# Minibinder edits against Clostridium octanoyltransferase

The target was octanoyltransferase from Clostridium.

Target sequence: MRKCYVKEFHKLISYSEGIEIQQKAFDFVIRNNIDGILLLLQHKPVITIGKSGGKNNILASKYELDKYSIDLCHTSRGGNVTYHGPGQLVGYPILNLNNFQKDIHLYLRQLELILINTVREYGIKAGIKPKYTGVWVGDRKIAAIGVGIRKWITRHGFAINISVNKEHFKLIVPCGIKEFGVCSLEDFTANVDYNDVVQKIENNFKMIFETDLIKEETVDNLFERSNLNLRIT

Starting binder sequence: SKKKKKMKKLLEEIKEKAKDKKDFKKVIKQIKILKKMLKKQAEKSYSQFFFRIMNKLLKVVYKLANETGNEEFRSLADQVYGFPDN

Folding the sequences together gives this model.
């Protein structure tokens, strides 16, 4: 059985902090030759522009972004424009695929299975939409997937909508696809608990990647604010 | 259950036949049969068992794609869990 660690962040994380956290996890995975770390968090409101995105997919003015306290960031991930914010569970699996089946396409399918299975546990018929990334309920996207890989260690990951601010989503053309919308778990079932979603994601992650998920103080200490300069020795 | 045992048996047969690289036509047929069973079951009810079998089938088909260099296996894997509702 593989052994991965999990770190759940209980406060909103800026996008730049999220990038730093991923880099620290990446370095820790390589340095200690571990199977991986699953990072689970929510971001402070942010619109991100991927490699194929442009400002034409951002409908909001600078005034609107400032009014709503929404950051705007360019990122190295593939894809177009997307939104992260409160009510959206973001997962960054930092996995050493050398210790798994070494195939990025399989990895993408496995993330889809985790997300689809999680959504269907709420009685919601989720699936894939041909030609489009992510997990869908009809013509609305409920989860986004955007990954990267370096030295066969995965980066970025997924975002699942629990109770997102749809007015913030209206400030963009998500993934350059104007004709399709977004949805959240709360649109289909009442009283969705964030921590219940976290637990289902963790359970499905363990099932699909055939791994343990371990919470450990050493991993927690890696991400402490004062430890952003901490050396792991 | 009899249906779960049949799916497990078929998966094991696919895994065994995949080692014999002379029977790709038969392996493809068996993959399509298991895919059809998984799709039919997903239309009826939800089960963690079927997701587990689906994940294992994906792993085998992508392994075959990589070992043979045949993109038909990769295309087939992309269709393995084509749920009727997206």
């Amino acid at each position: 059985m593989r052994k991965c660690y999990v770190k759940e962040f209980h406060k909103l994380i800026s996008y730049s902090e999220g990038i730093e956290i991923q880099q620290k996890a990446f370095d820790f995975v390589i340095r200690n030759n571990i199977d991986g770390i699953l990072l689970l968090l929510q971001h402070k409101p942010v619109i991100t522009i991927g490699k194929s995105g442009g400002k034409n997919n951002i409908l909001a003015s600078k005034y609107e972004l400032d009014k709503y306290s929404i950051d705007l960031c360019h990122t190295s991930r593939g894809g177009n424009v997307t939104y992260h914010g409160p009510g959206q569970l973001v997962g960054y699996p930092i996995l050493n695929l050398n210790n798994f089946q070494k195939d990025i396409h399989l990895y993408l399918r496995q993330l889809e299975l985790i997300l689809i299975n999680t959504v269907r546990e709420y009685g919601i018929k989720a699936g894939i939409k041909p030609k489009y990334t992510g997990v869908w309920v009809g013509d609305r996207k409920i989860a986004a997937i955007g990954v990267g890989i370096r030295k066969w260690i995965t980066r970025h990951g997924f975002a699942i909508n629990i109770s997102v601010n749809k007015e913030h989503f209206k400030l963009i053309v998500p993934c350059g696809i104007k004709e399709f919308g977004v949805c959240s778990l709360e649109d289909f079932t009442a009283n969705v608990d964030y921590n219940d979603v976290v637990q289902k994601i963790e359970n499905n992650f363990k099932m699909i990647f055939e791994t343990d998920l371990i919470k450990e103080e050493t991993v927690d200490n890696l991400f402490e604010r004062s430890n952003l300069n901490l050396r792991i020795t | 259950s009899k249906k779960k045992k049949k799916m497990k048996k078929l998966l094991e047969e696919i895994k065994e036949k995949a080692k014999d690289k002379k029977d790709f036509k038969k392996v493809i047929k068996q993959i399509k049969i298991l895919k059809k069973m998984l799709k039919k079951q997903a239309e009826k009810s939800y089960s963690q068992f079927f997701f587990r079998i689906m994940n294992k089938l994906l792993k085998v088909v992508y392994k075959l794609a990589n070992e043979t260099g045949n993109e038909e296996f990769r295309s087939l894997a992309d269709q393995v869990y084509g749920f009727p509702d997206n």

Every structure and binding outcome described here came from computation, not experiment.

## Round 1: Phe51→Asn, Lys59→Tyr

In helix 3 of the starting template, Phe51 lay against target Leu113, Ile116 and Asn117, while Lys59 touched target Gln101 and Leu106 and paired with Glu210. Predicted affinity was far lower after the edits.

Asn51 hydrogen-bonded to target Asn117 but left both hydrophobic residues. Tyr59 bonded to target Gln110, and binder Lys56 took over the salt bridge. The new bonds probably could not repay the lost nonpolar contact.

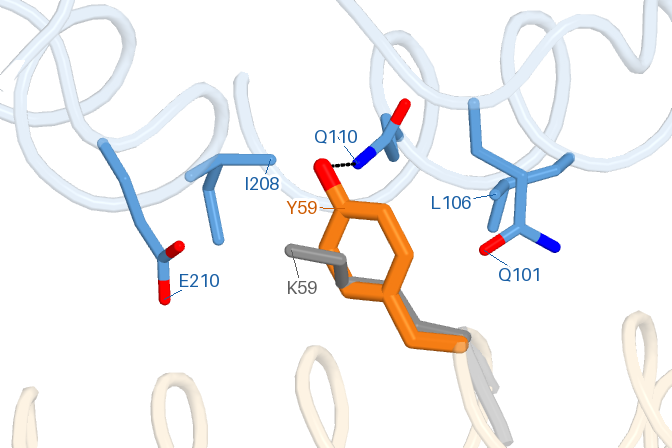
Lys59→Tyr, with the old side chain gray, the new one orange, and target residues including Leu106, Gln110 and Glu210 blue. Throughout, dashed lines are the polar contacts of just the one model drawn; the text goes by what most predictions agree on, which may be fewer bonds.

## Round 2: Tyr46→Arg, Arg74→Ser

Tyr46, in a binder loop, rested on target Arg120; Arg74, in helix 4, paired with target Asp103 and touched His105. The edits brought a large predicted loss. The variant could not be placed reliably, so the missing salt bridge was only a possible cause.

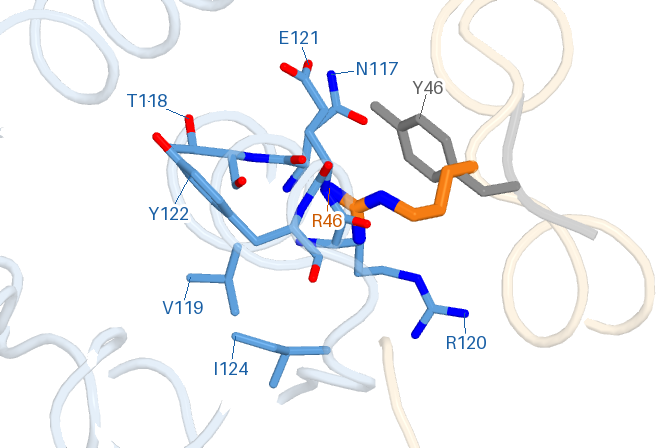
Tyr46→Arg overlaid on the template's pose, near target Asn117, Arg120 and Glu121.

## Round 3: Phe51→Tyr, Arg74→Glu, Asp85→Phe

Binder Phe51 covered target Leu113 and Ile116, Arg74 paired with target Asp103, and Asp85, in the tail, grazed target Lys125. Together these edits were expected to hurt badly. No dependable complex emerged, though a buried hydroxyl or an acid facing Asp103 could have been costly.

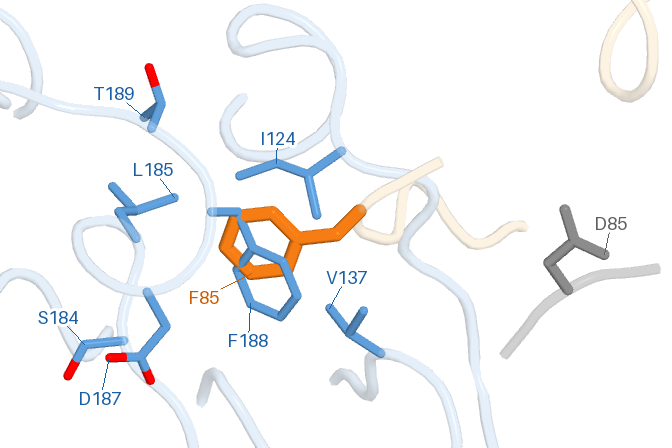
Asp85→Phe overlaid on the template's pose, near target Ile124, Val137 and Phe188.

## Round 4: Phe51→Asn, Tyr62→Lys, Lys63→Arg

Along binder helix 3, Phe51 covered the target's Leu113 patch, Tyr62 lay against target Asp103, His105, Leu106 and Arg109, and Lys63 brushed target Gln101. Predicted affinity was much lower, and the binding geometry uncertain. Removing two aromatic rings plausibly stripped away too much packing surface.

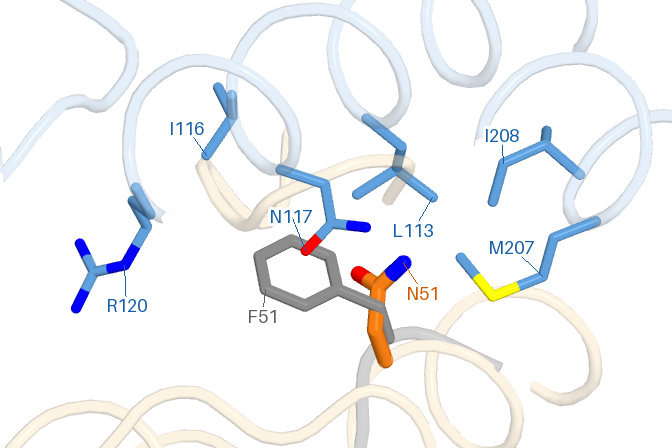
Phe51→Asn overlaid on the template's pose, near target Leu113, Ile116 and Asn117.

## Round 5: Asn55→Phe, Lys59→Thr, Arg74→Gln

Binder Asn55 hydrogen-bonded to target Gln110 and the Ile208 backbone, while Lys59 and Arg74 paired with target Glu210 and Asp103, respectively. A large predicted loss followed, with no trustworthy placement. Phenylalanine lacks asparagine's bonding groups and the other replacements lack charge, so several polar links may have failed together.

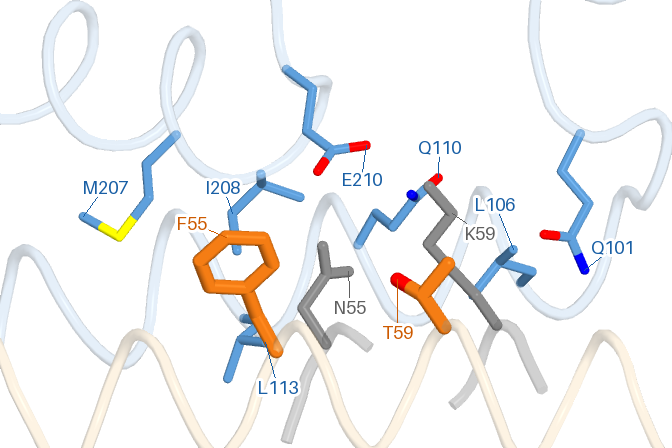
Asn55→Phe and Lys59→Thr with target Gln110, Ile208 and Glu210.

## Round 6: Lys32→Arg, Gln41→Tyr, Arg74→Gly

Lys32 and Gln41, in binder helix 2, had no lasting target contact, whereas Arg74 engaged target Asp103 and His105. The variant's predicted affinity was far lower. None of the new residues held on to the target. Gly74 was the likeliest cause, since it removed a salt bridge and glycine tends to destabilize helices.

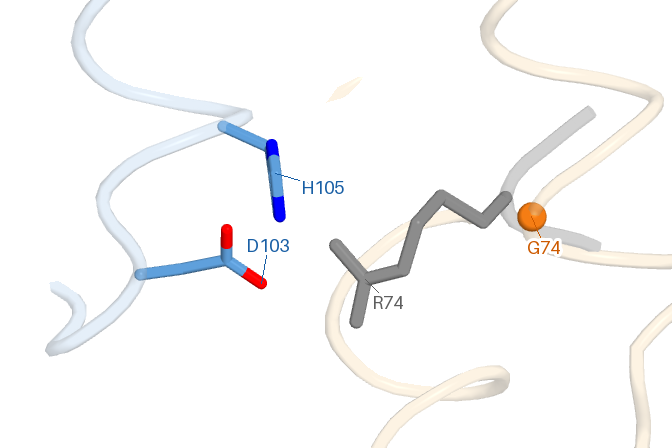
Arg74→Gly with target Asp103 and His105.

## Round 7: Tyr46→Arg, Lys56→Arg

Binder Tyr46 leaned on target Arg120, and Lys56 scarcely reached target Glu210. Predicted affinity was essentially unchanged, and the template was retained.

Arg46 bonded to the backbone of target Glu121, and Arg56 formed a salt bridge with target Glu210, apparently for no net benefit. Tolerance of Arg46 here suggested that Arg74→Ser was the greater problem in round 2.

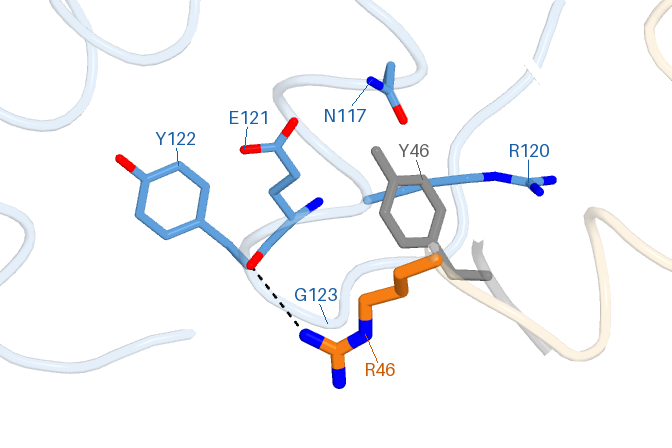
Tyr46→Arg with target Arg120, Glu121 and Tyr122.

## Round 8: Phe51→Asn, Phe83→Ser, Asn86→Phe

Binder Phe51 and Phe83 shared target Ile116, and the terminal Asn86 bonded to the backbone of target Ile128. This combination was expected to hurt.

The binder shifted: Asn51 bonded to target Asn117, Ser83 made no stable contact, and Phe86 reached target Ile104. Binder Leu58 and Tyr62 gained interactions with target Arg109, which seemingly could not compensate for taking both rings off Ile116.

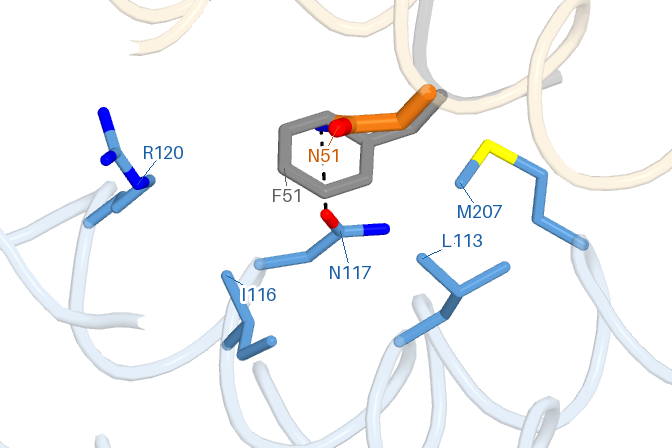
Phe51→Asn with target Leu113, Ile116 and Asn117.

## Round 9: Gln41→Tyr, Gln48→Asn

Binder Gln41 had no regular target partner, while Gln48, in helix 3, bonded to target Asn117 and Glu121 and touched Met207. Predicted affinity was higher, and both edits entered the template.

Asn48 kept the Asn117 and Met207 contacts but bonded to target Arg120 instead of Glu121. Binder Tyr46 gained a backbone hydrogen bond with Arg120, and Asn86 met target Lys125. Since Tyr41 remained uninvolved, the shorter amide was the likelier contributor, though it was not tested alone.

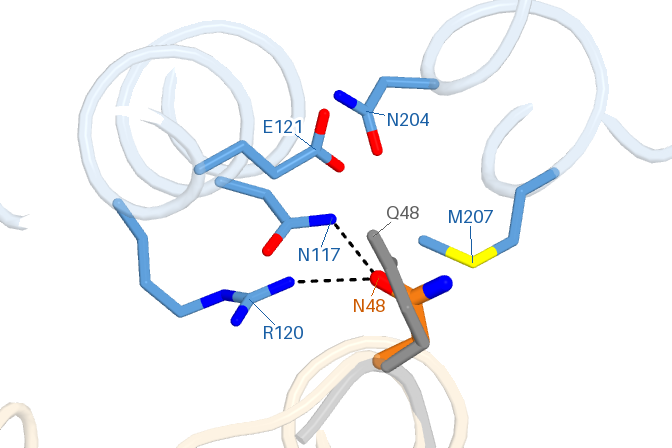
Gln48→Asn with target Asn117, Arg120, Glu121 and Met207.

## Round 10: Tyr46→Val, Asn48→Glu, Val80→Tyr

Binder Tyr46 and Asn48 both engaged target Arg120, while Val80, in helix 4, lacked a consistent contact. The result was a large predicted loss.

The binder docked differently, with Val46 on target Thr133, Glu48 on target His105, and Tyr80 against target Gly148, Ile149, Arg155 and His156. Disrupting the contacts around Arg120 may have undermined the earlier arrangement.

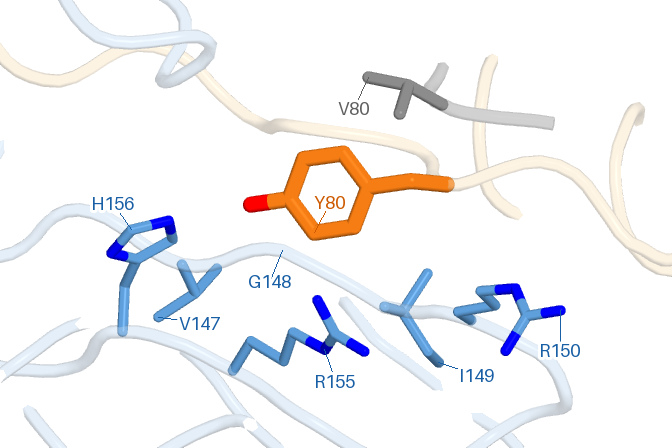
Val80→Tyr near target Ile149, Arg155 and His156, with the template overlaid on the variant's pose.

## Round 11: Asp78→Asn, Phe83→Tyr

In this template, Asp78 only skimmed target Arg109, and Phe83 lay on target Leu113 and Ile116. Predicted affinity stayed about level, so neither edit was kept.

Asn78 remained marginal. Tyr83 bonded to target Arg109 and Glu112, but binder Tyr81 lost its packing on the former and its bond to the latter. One tyrosine appeared largely to take over from another.

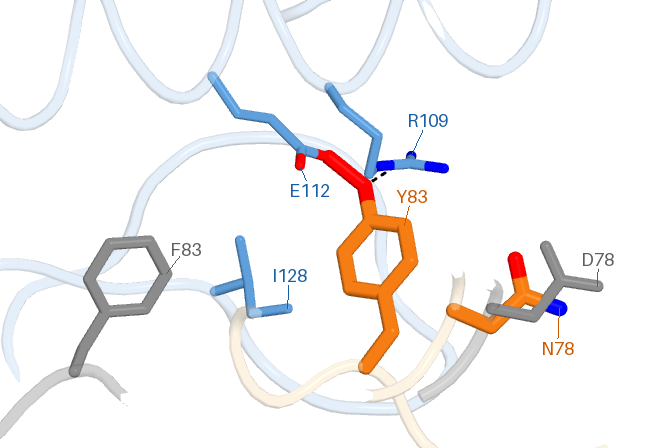
Phe83→Tyr and Asp78→Asn near target Arg109, Glu112 and Ile128, with the template overlaid on the variant's pose.

## Round 12: Asp23→Asn, Tyr81→Met, Gly82→Gln

Tyr81, in binder helix 4, touched target Arg109, Glu112 and Leu113 and hydrogen-bonded to Glu112; binder loop residues Asp23 and Gly82 had no persistent partners. These edits gave a predicted gain, and all three joined the template.

Met81 kept the packing without the hydrogen bond and also reached target Ile128, while Asn23 and Gln82 stayed unengaged. Binder Tyr62 bonded to target Arg109, Phe83 met target Gly127, and Asp85 paired with target Arg120, which lost its bonds to binder Tyr46 and Asn48. Flexible methionine may have let the tail settle better, although replacing glycine could also have reshaped it.

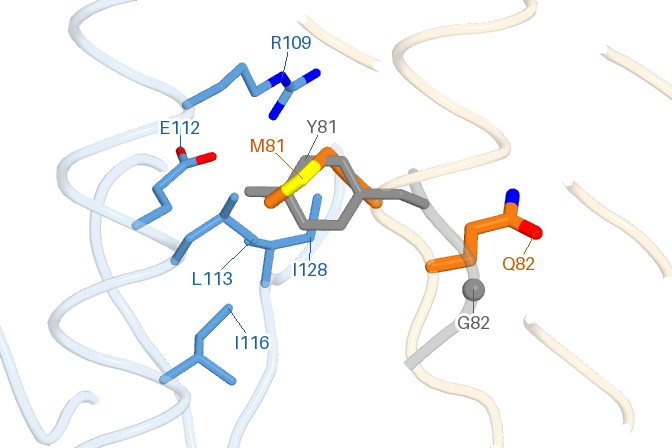
Tyr81→Met and Gly82→Gln with target Arg109, Glu112, Leu113 and Ile128.

## Round 13: Phe51→Asp, Arg52→Leu, Asn86→Leu

Binder Phe51 covered target Leu113 and Ile116, Arg52 touched target Met207, and Asn86 now bonded to the backbones of target Lys125 and Trp136. Predicted affinity was far lower, with no convincing bound arrangement. Burying a charge against hydrophobic residues and losing the terminal side-chain amide were both plausible penalties.

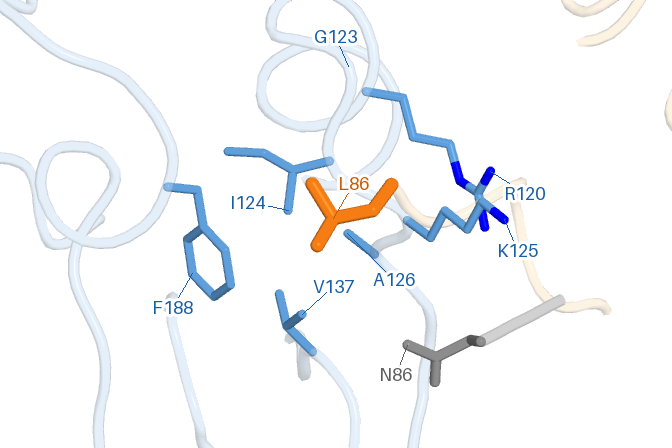
Asn86→Leu overlaid on the template's pose, near target Lys125, Ala126 and Val137.

## Round 14: Tyr62→Ser, Met81→Asp

Binder Tyr62 and Met81 both contacted target Arg109, also covering target Leu106 and Leu113, respectively. Replacing them was expected to hurt severely. The binder's position was unresolved, but two short polar side chains probably could not supply the same packing.

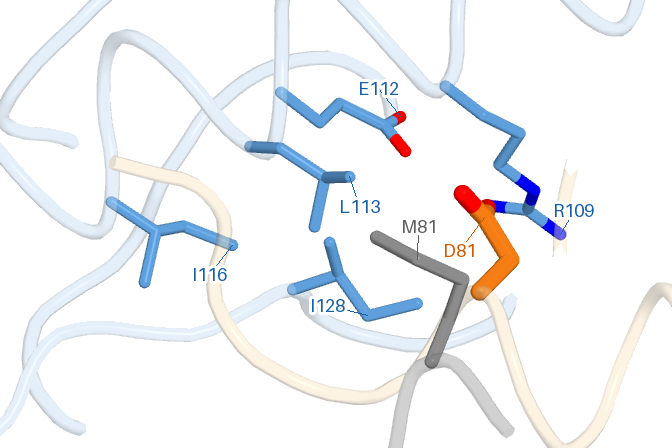
Met81→Asp overlaid on the template's pose, near target Arg109, Glu112 and Leu113.

## Round 15: Tyr46→Gln, Pro84→Val

Binder Tyr46 rested on target Arg120, while Pro84 made no sustained contact. Predicted affinity came out lower.

Gln46 bonded to Arg120 and Val84 reached target Ile116. However, binder Phe83 left target Ile116 and Gly127, and binder Asp85 lost its salt bridge. Proline may have held its neighbors in place, or Gln46 may have competed for Arg120.

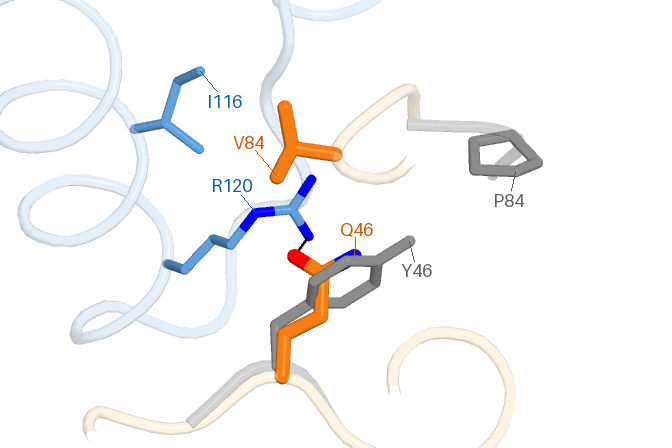
Pro84→Val and Tyr46→Gln near target Ile116 and Arg120, with the template overlaid on the variant's pose.

## Round 16: Asn55→Asp, Lys56→Arg, Asn66→Gln

In binder helix 3, Asn55 bonded to target Gln110 and the Ile208 backbone, Lys56 grazed target Glu210, and Asn66 bonded to target Asp103. The edits produced a predicted loss.

Asp55 kept the Gln110 bond but lost the backbone one, probably because aspartate cannot donate to a carbonyl. Arg56 remained peripheral, Gln66 switched to the backbone of target Lys102, and binder Asn86 lost both its bonds to the target backbone. Any of the lost bonds could have mattered.

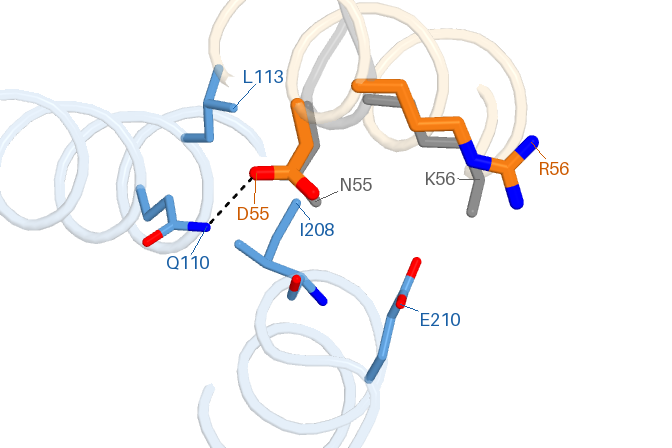
Asn55→Asp and Lys56→Arg with target Gln110, Ile208 and Glu210.

## Edits carried forward

The round 12 template was best overall, with higher predicted affinity than the start and a confidently modelled interface. It carried Asp23→Asn, Gln41→Tyr, Gln48→Asn, Tyr81→Met and Gly82→Gln.

Final binder sequence: SKKKKKMKKLLEEIKEKAKDKKNFKKVIKQIKILKKMLKKYAEKSYSNFFFRIMNKLLKVVYKLANETGNEEFRSLADQVMQFPDN

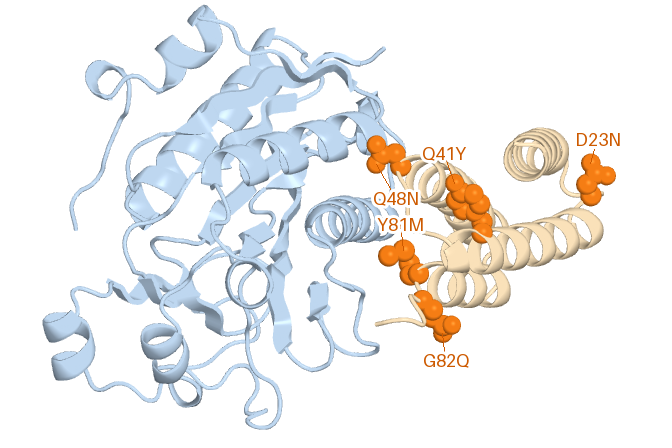
The final complex, with the target pale blue, the binder pale orange, and side chains that differ from the start as orange spheres.

## What the predictions favored

Because edits always came in groups, these preferences were inferences. The predictions favored nonpolar cover for target Leu113 and Ile116, supplied by binder Phe51, Met54, Leu58, Met81 and Phe83, with aromatic Tyr62 against target Leu106 and Arg109.

Around that core, they favored short neutral amides at binder positions 48, 55, 66 and 86, the second and last of these bonding to target backbone. Complementary charges completed the interface: binder Lys59, Asp78 and Asp85 faced target Glu210, Arg109 and Arg120, respectively. Binder Arg74 also looked worth keeping, since every replacement accompanied a large predicted loss, although it was not among the final contacts.

In the binder, the predictions argued against more polar residues at position 51, losing the ring at 62, acids at 48, 55 or 81, and disturbing the tail around Pro84. New hydrogen bonds alone were no assurance of a predicted gain.